# Mutating a nanobody against an RlpA-like barrel domain

An aspartate lies beside a pair of tyrosines on the target, a bacterial RlpA-like double-psi beta-barrel domain-containing protein, putting a negative charge in a site rich in arginine and lysine. The binder is a 116-residue nanobody. All structures and binding outcomes here are computed predictions, not measurements.

Target sequence: MKKLFLSILMIALTAAPGQAQSATYYSSRYQGRKTASGVRFSNSQPMAAHPSLPFGSKVKVTNRKNGKSVIVRVVDRCRCSIDLSQAAFRQIGSLKSGRIPVRIQVLN

Starting nanobody: QLQLVESGGGLVQAGGSMRLSCAASGTIGDYYMGWHRQAPGKQRELVAKIQRGSTDYDDSVKGRFTISRDNTKNTVYLQMNSLKVEDTAVYYCAAGLGIKDEYAYWGQGTQVTVSS

A model of the two together, with the target as the first chain:
Amino acid sequence: MKKLFLSILMIALTAAPGQAQSATYYSSRYQGRKTASGVRFSNSQPMAAHPSLPFGSKVKVTNRKNGKSVIVRVVDRCRCSIDLSQAAFRQIGSLKSGRIPVRIQVLN
Amino acid sequence: QLQLVESGGGLVQAGGSMRLSCAASGTIGDYYMGWHRQAPGKQRELVAKIQRGSTDYDDSVKGRFTISRDNTKNTVYLQMNSLKVEDTAVYYCAAGLGIKDEYAYWGQGTQVTVSS
Repeated sequence: MKKLFLSILMIALTAAPGQAQSATYYSSRYQGRKTASGVRFSNSQPMAAHPSLPFGSKVKVTNRKNGKSVIVRVVDRCRCSIDLSQAAFRQIGSLKSGRIPVRIQVLN
Repeated sequence: QLQLVESGGGLVQAGGSMRLSCAASGTIGDYYMGWHRQAPGKQRELVAKIQRGSTDYDDSVKGRFTISRDNTKNTVYLQMNSLKVEDTAVYYCAAGLGIKDEYAYWGQGTQVTVSS
């Protein structure tokens, strides 16, 4: 009996249940500053910082408390889960919250 | 944690040249990288910075100092020419990930002494 083995490596990307991700936002003092990608930062555009995702990556950021989402591009680096432009943060929460719990999904 | 180690400092005569190196423990291609210096009794000051090929220099070193990077070696250099006694200081390499924390990592420093 011949076995046809097609080994499909299913890489299960499981988020560790105890790792909380959060989003903060940039203050207005960063407006026009040249980011780590070379793109100039704008608080009015859907821009974000992420510790490791490739620059230009599109990510969907969902506020876990209210279910609202925003799509942003990674243009900068941070020592954080994600930092959002104020425009992006306002789509999913109040700036008065400062920091919100989120889910981050990489898009194609 | 990114670690930075400076080397290449020492004693040099005025008018001479010296190259400092800053070896990083990891990939530096996306980092803001810079050289700072601190003379005795003075505050630490930016000397030069580099970000994706764009450079900026303190006015006191323009035309004499050149910052460069080799991303394949994870190393930043400071070429110092036409050295003056007032360039005497401890020189520190610094790195930052993004615009909110430009200088998050620092080396221990290397002494540069310029004699007349």

Numbering runs sequentially along each chain, without an antibody scheme, and every mutation is in the binder. At the start, CDR3 offers K100 to that aspartate, target D83, and E102 to target R33, while CDR1 and CDR2 lie along the target's K34 to S37 stretch.

1. The first mutant combines R52Q in CDR2 with L97P and I99L in CDR3. R52 rests on target S37, L97 on target R77 and R79, and I99 among target Y26, Y30, R33, T35 and F41. According to the prediction, this mutant binds better than the starting design. Q52 keeps target S37 and adds F55, while P97 only grazes the surface. L99 lies against target Y30, R33 and T35, retaining its backbone hydrogen bond to target D76. Removing an arginine may suit this basic site, and proline may stiffen CDR3, but their effects cannot be separated. All three mutations are kept.

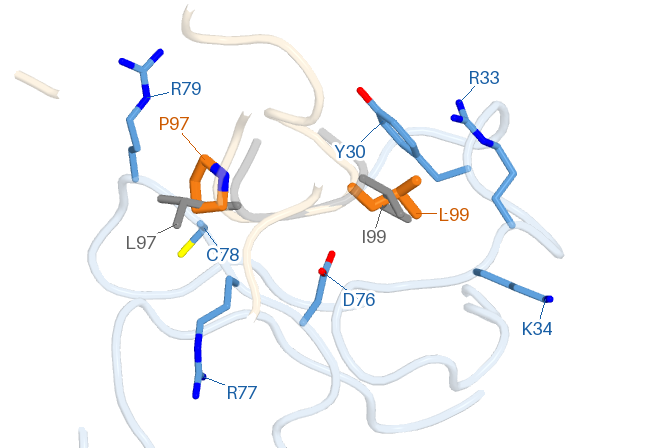
I99L and L97P near target Y30, R33, D76 and R79, with old side chains gray, new ones orange and target residues blue. The close-ups each come from a single predicted structure, whose polar contacts are dashed; the description keeps to bonds found in a majority of the models.

2. Next come D30E and Y32F in CDR1. D30 touches target F55 and forms a salt bridge with target R77. Y32 covers target T35 and A36 and hydrogen-bonds to the backbone of that stretch. Relative to the best design so far, the pair is predicted to bind better. E30 makes the same contacts, and F32 keeps the packing without the hydrogen bonds. Binder Q52 now bonds to the target's A36 backbone, and binder D101 and Y105 reach target R79, though some packing elsewhere is lost. Perhaps the tyrosine hydroxyl costs more to bury than its bonds repay. Both mutations carry forward.

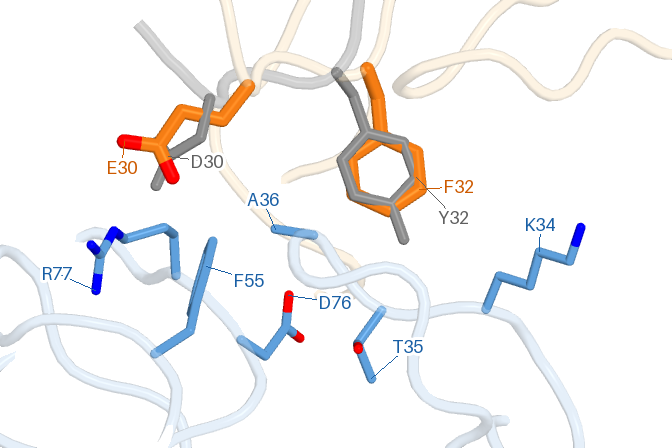
Y32F and D30E beside target T35, A36, F55 and R77.

3. Q52W and P97D replace a glutamine bonded to the target's A36 backbone and a proline skimming target A36, R77 and R79. The mutant's predicted grip is far looser than before. It finds no reliable placement, so there are no new contacts to interpret. The indole may be too bulky, or CDR3 may miss the proline's rigidity. Neither is kept.

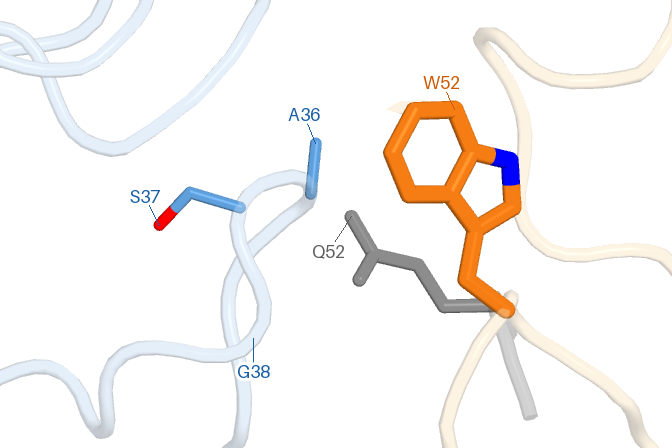
Q52W laid onto the earlier design's pose, by target A36, S37 and G38.

4. This mutant carries F32H, Q51V and P97T. F32 lies on target T35 and A36, Q51 leans on target K34 and bonds to the T35 and A36 backbone, and P97 makes only glancing contact. With these introduced, the computed verdict is impaired binding. H32 and T97 merely brush the target, and V51 sits against target A36. Lost phenyl packing is a plausible cause, though any of the three could contribute. The set is dropped.

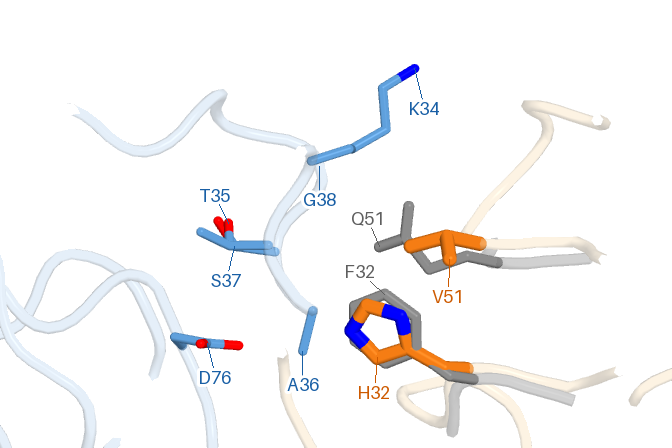
F32H and Q51V along target K34 to G38.

5. G98Y and Y105W both enlarge CDR3 residues. G98 just reaches target A36, D76 and R77, and Y105 rests on target R79. Relative to the best design so far, the pair seems in the model to strongly disfavor complex formation. Y98 meets target R77 and C78, but W105 has no lasting contact. Binder K100 loses its packing on target D83 and its bond to the Y25 backbone, and binder D101 its bond to the target's R79 backbone. The added bulk may displace the loop, and both mutations are discarded.

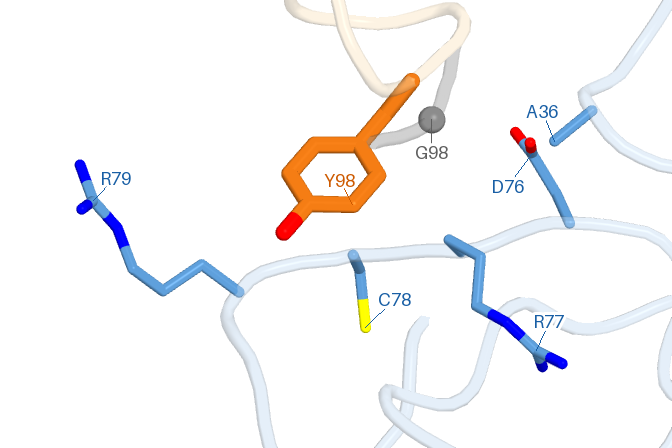
G98Y next to target A36 and D76 to R79.

6. Q51V now appears alone, removing the CDR2 amide that lies on target K34 and bonds to the T35 and A36 backbone. Once it is introduced, the modelled interaction strengthens. V51 keeps target K34 without those bonds. Binder Q52 gains packing on target S37 and binder S54 on target K34, while binder Y105 leaves target R79. A compact side chain probably lets CDR2 settle closer. Q51V is kept, and the loss in mutant 4 now points toward F32H, P97T or the combination.

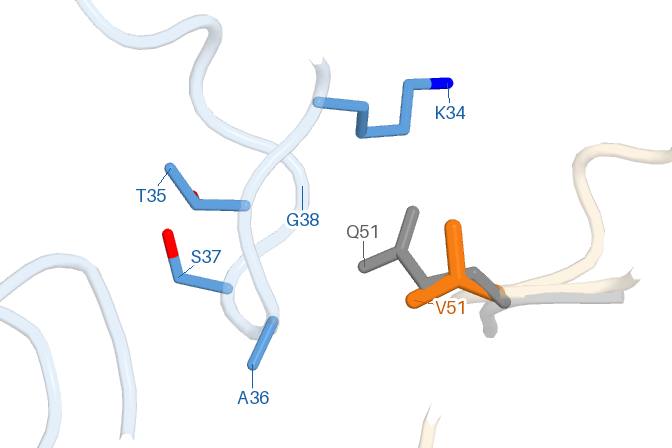
Q51V facing target K34, T35, A36 and S37.

7. E30Q, G98N and D101E come together. E30 pairs with target R77, G98 sits lightly by the same loop, and D101 lies on target R79 and bonds to its backbone. The prediction has this mutant binding worse than the best design so far. Q30 keeps target F55 but loses the salt bridge, N98 presses on target R77, and E101 hardly reaches target R79. Binder K100 loosens as in mutant 5, hinting that a side chain at binder position 98 disturbs CDR3. A new salt bridge from binder D56 to target K34 does not compensate, and nothing is kept.

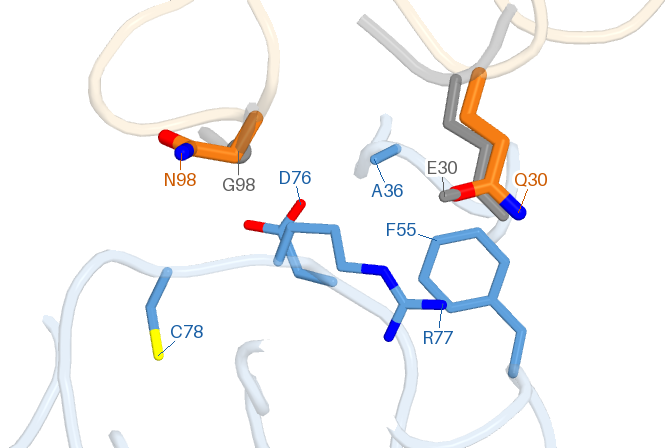
E30Q and G98N near target F55, D76 and R77.

8. P97Y, L99N and K100D rework CDR3. P97 skims the surface, and L99 lies against target Y30 and R33. K100 runs past target Y26 and Y30 to pair with D83 and bond to the Y25 backbone. Against the best design so far, the mutant is expected to bind far worse. No dependable complex emerges. Aspartate would plausibly repel target D83, and asparagine gives up leucine's nonpolar surface, but the blame cannot be apportioned. All three are dropped.

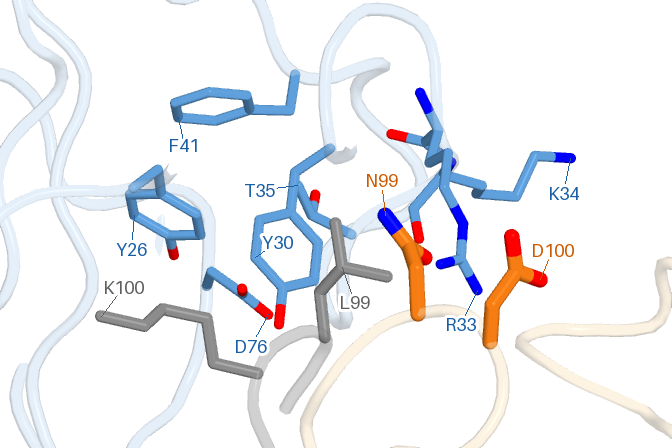
L99N and K100D laid onto the earlier design's pose, among target Y26, Y30, R33 and F41.

9. G29S alters a CDR1 glycine that has no persistent contact with the target. The computed grip is about as tight as before. S29 makes no regular contact either, so the position probably lies outside the interface and has room for a small side chain. Glycine stays.

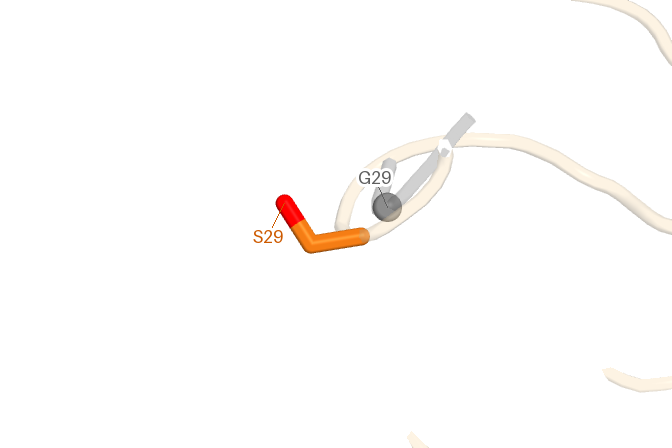
G29S, with no target residue near enough to draw.

10. V51Y puts a large aromatic in place of the valine resting on target K34. With this mutation, the predicted verdict is impairment. Y51 contacts target A36 and bonds to the T35 and A36 backbone. However, binder E30 loses target F55 and R77, and binder Q52 loses its bond to target A36. Glutamine and tyrosine both make these backbone bonds and both trail valine, suggesting that fit matters more here than hydrogen bonding. Valine remains.

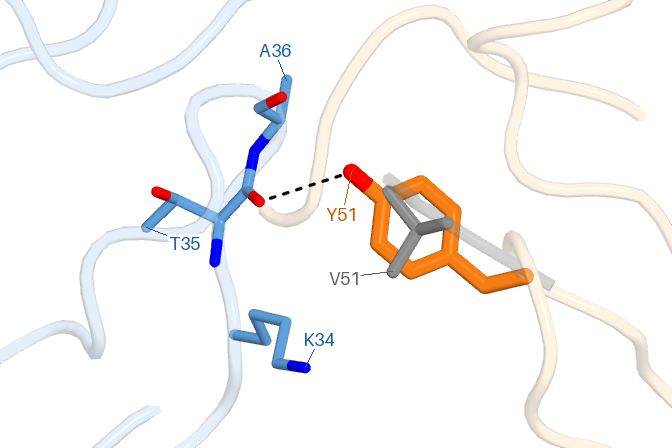
V51Y against target K34, T35 and A36.

11. V51Y is now paired with G98W, changing the valine on target K34 and the glycine near target A36, D76 and R77. Once both are introduced, the predicted interaction weakens sharply. The nanobody has no well-defined position on the target. Since V51Y alone costs less, tryptophan probably adds damage, consistent with little room at binder position 98. Neither is retained.

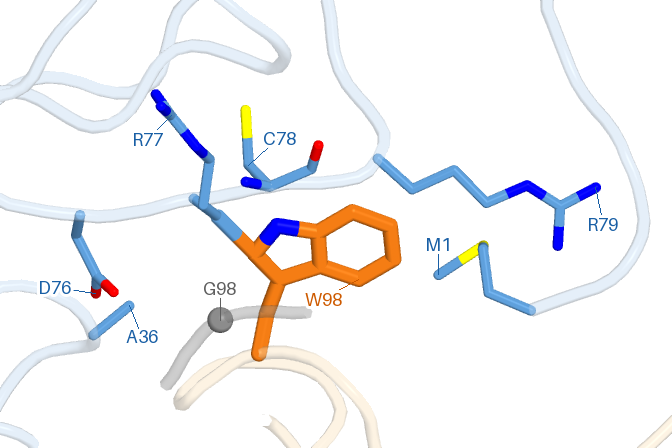
G98W beside target A36, D76, R77 and R79.

12. E30D restores the starting aspartate where glutamate touches target F55 and pairs with target R77. Relative to the best design so far, it seems to leave modelled complex formation essentially unaffected. D30 keeps both contacts, and binder D101 gains a salt bridge with target R79. Either acid apparently serves, which suggests that Y32F supplies the gain in mutant 2. E30 stays.

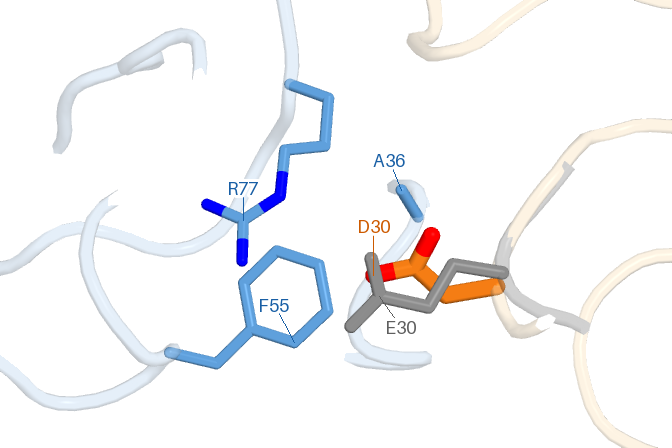
E30D with target A36, F55 and R77.

13. F32W enlarges the ring lying on target T35 and A36. The mutant's computed grip is much looser than before. W32 only grazes target K34 to A36, and binder V51 and S54 both lose their packing on target K34. The indole probably cannot seat as the phenyl does and props the neighboring CDR2 away. Phenylalanine is retained.

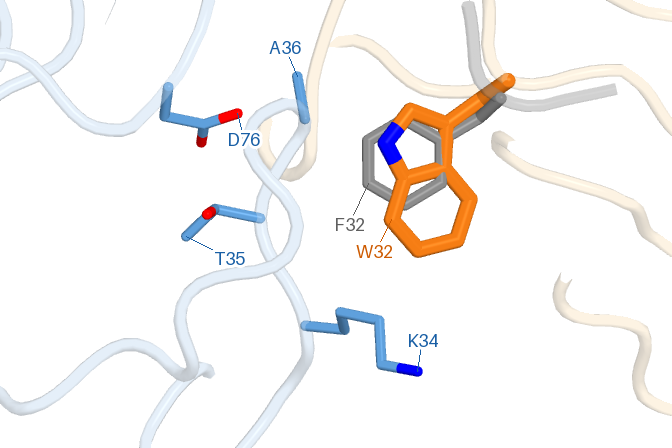
F32W by target K34, T35, A36 and D76.

14. This mutant combines K49D, Q52H and K100H. K49 sits near the like charge of target R33, Q52 engages target A36 and S37, and K100 reaches past the tyrosines to target D83. With all three introduced, the model's verdict is severe impairment. The nanobody docks differently: D49 pairs with target R29 and R33, H52 bonds to target D76 and the R77 backbone, and H100 lies on target T24 and Y25. The new salt bridges may not repay the loss of the one to target D83, although the shift makes attribution uncertain. None is kept.

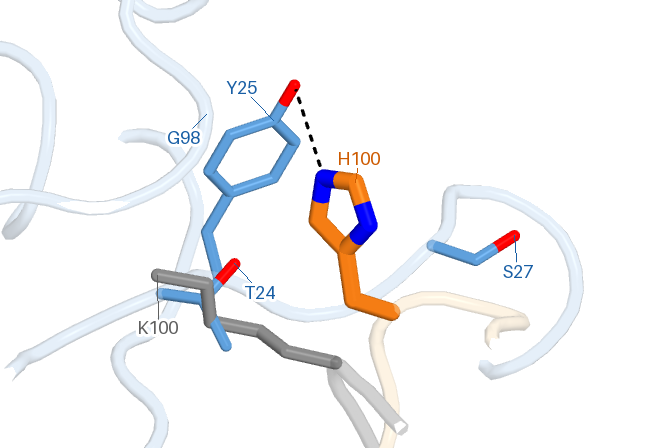
K100H with the old binder laid onto the new pose, near target T24, Y25 and S27.

15. V51Q and K100Y replace the valine on target K34 and the lysine paired with target D83. Once they are in, the computed interaction weakens greatly, and no trustworthy arrangement appears. Earlier designs dock with Q51, so K100Y is the likelier main cause. Tyrosine could touch the target's rings but offers the aspartate no positive charge. Both are dropped.

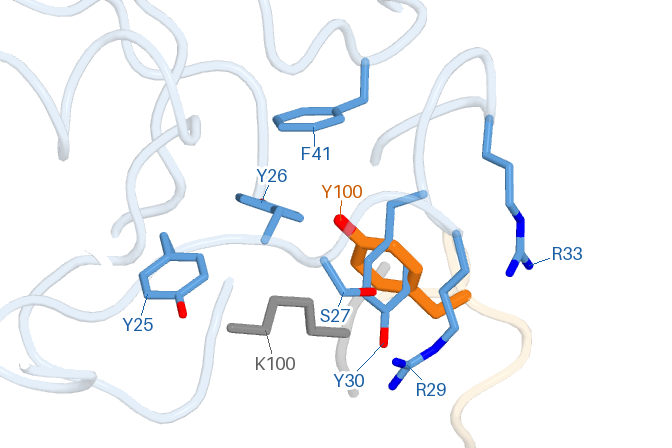
K100Y laid onto the earlier design's pose, by target Y25, Y26 and Y30.

16. F32V and L99K change the ring on target T35 and A36 and the leucine against target Y30 and R33. Relative to the best design so far, they are predicted to heavily disfavor complex formation. The placement is too uncertain to read contacts from. Valine may be too short to replace the ring, and lysine would bring a positive charge beside target R33. Neither is carried forward.

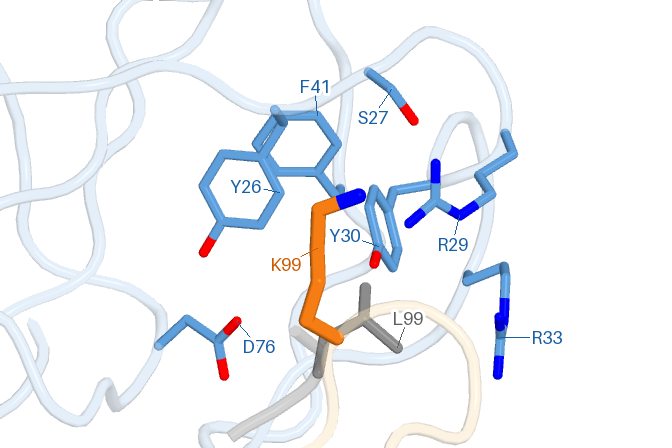
L99K laid onto the earlier design's pose, among target Y26, Y30, R33 and D76.

The best design overall is mutant 6, which carries D30E, Y32F, Q51V, R52Q, L97P and I99L. It is predicted to bind far better than the starting nanobody, through a confidently modelled interface.

Final sequence: QLQLVESGGGLVQAGGSMRLSCAASGTIGEYFMGWHRQAPGKQRELVAKIVQGSTDYDDSVKGRFTISRDNTKNTVYLQMNSLKVEDTAVYYCAAGPGLKDEYAYWGQGTQVTVSS

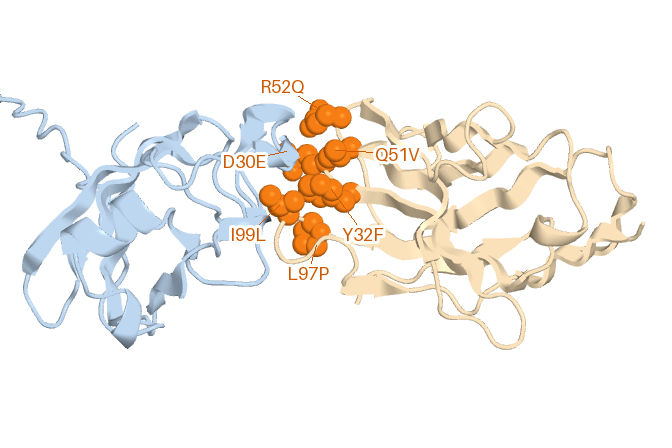
The whole final complex, with the target pale blue, the binder pale orange and side chains that differ from the start as orange spheres.

For this target, the predictions favor a CDR3 with lysine at 100, its aliphatic stem against target Y26 and Y30 and its charge on target D83. Beside it they favor a nonpolar residue such as leucine at 99, with its backbone bonded to target D76, and glycine at 98, preceded by proline in the best design. These positions change only in combinations, so those preferences are inferred. Binder acids meet the target's arginines: either acid at 30 for R77, D101 for R79 and E102 for R33.

Along the target's K34 to S37 stretch, single mutations give firmer evidence for phenylalanine at binder position 32 and a compact valine at 51, with binder Q52 and S54 supplying hydrogen bonds. The predictions argue against tryptophan at 32, longer side chains at 51, added bulk at 98, polar or charged residues at 99, and giving up the lysine at 100. They also give little reward to a new hydrogen bond or salt bridge that comes at the expense of neighboring contacts.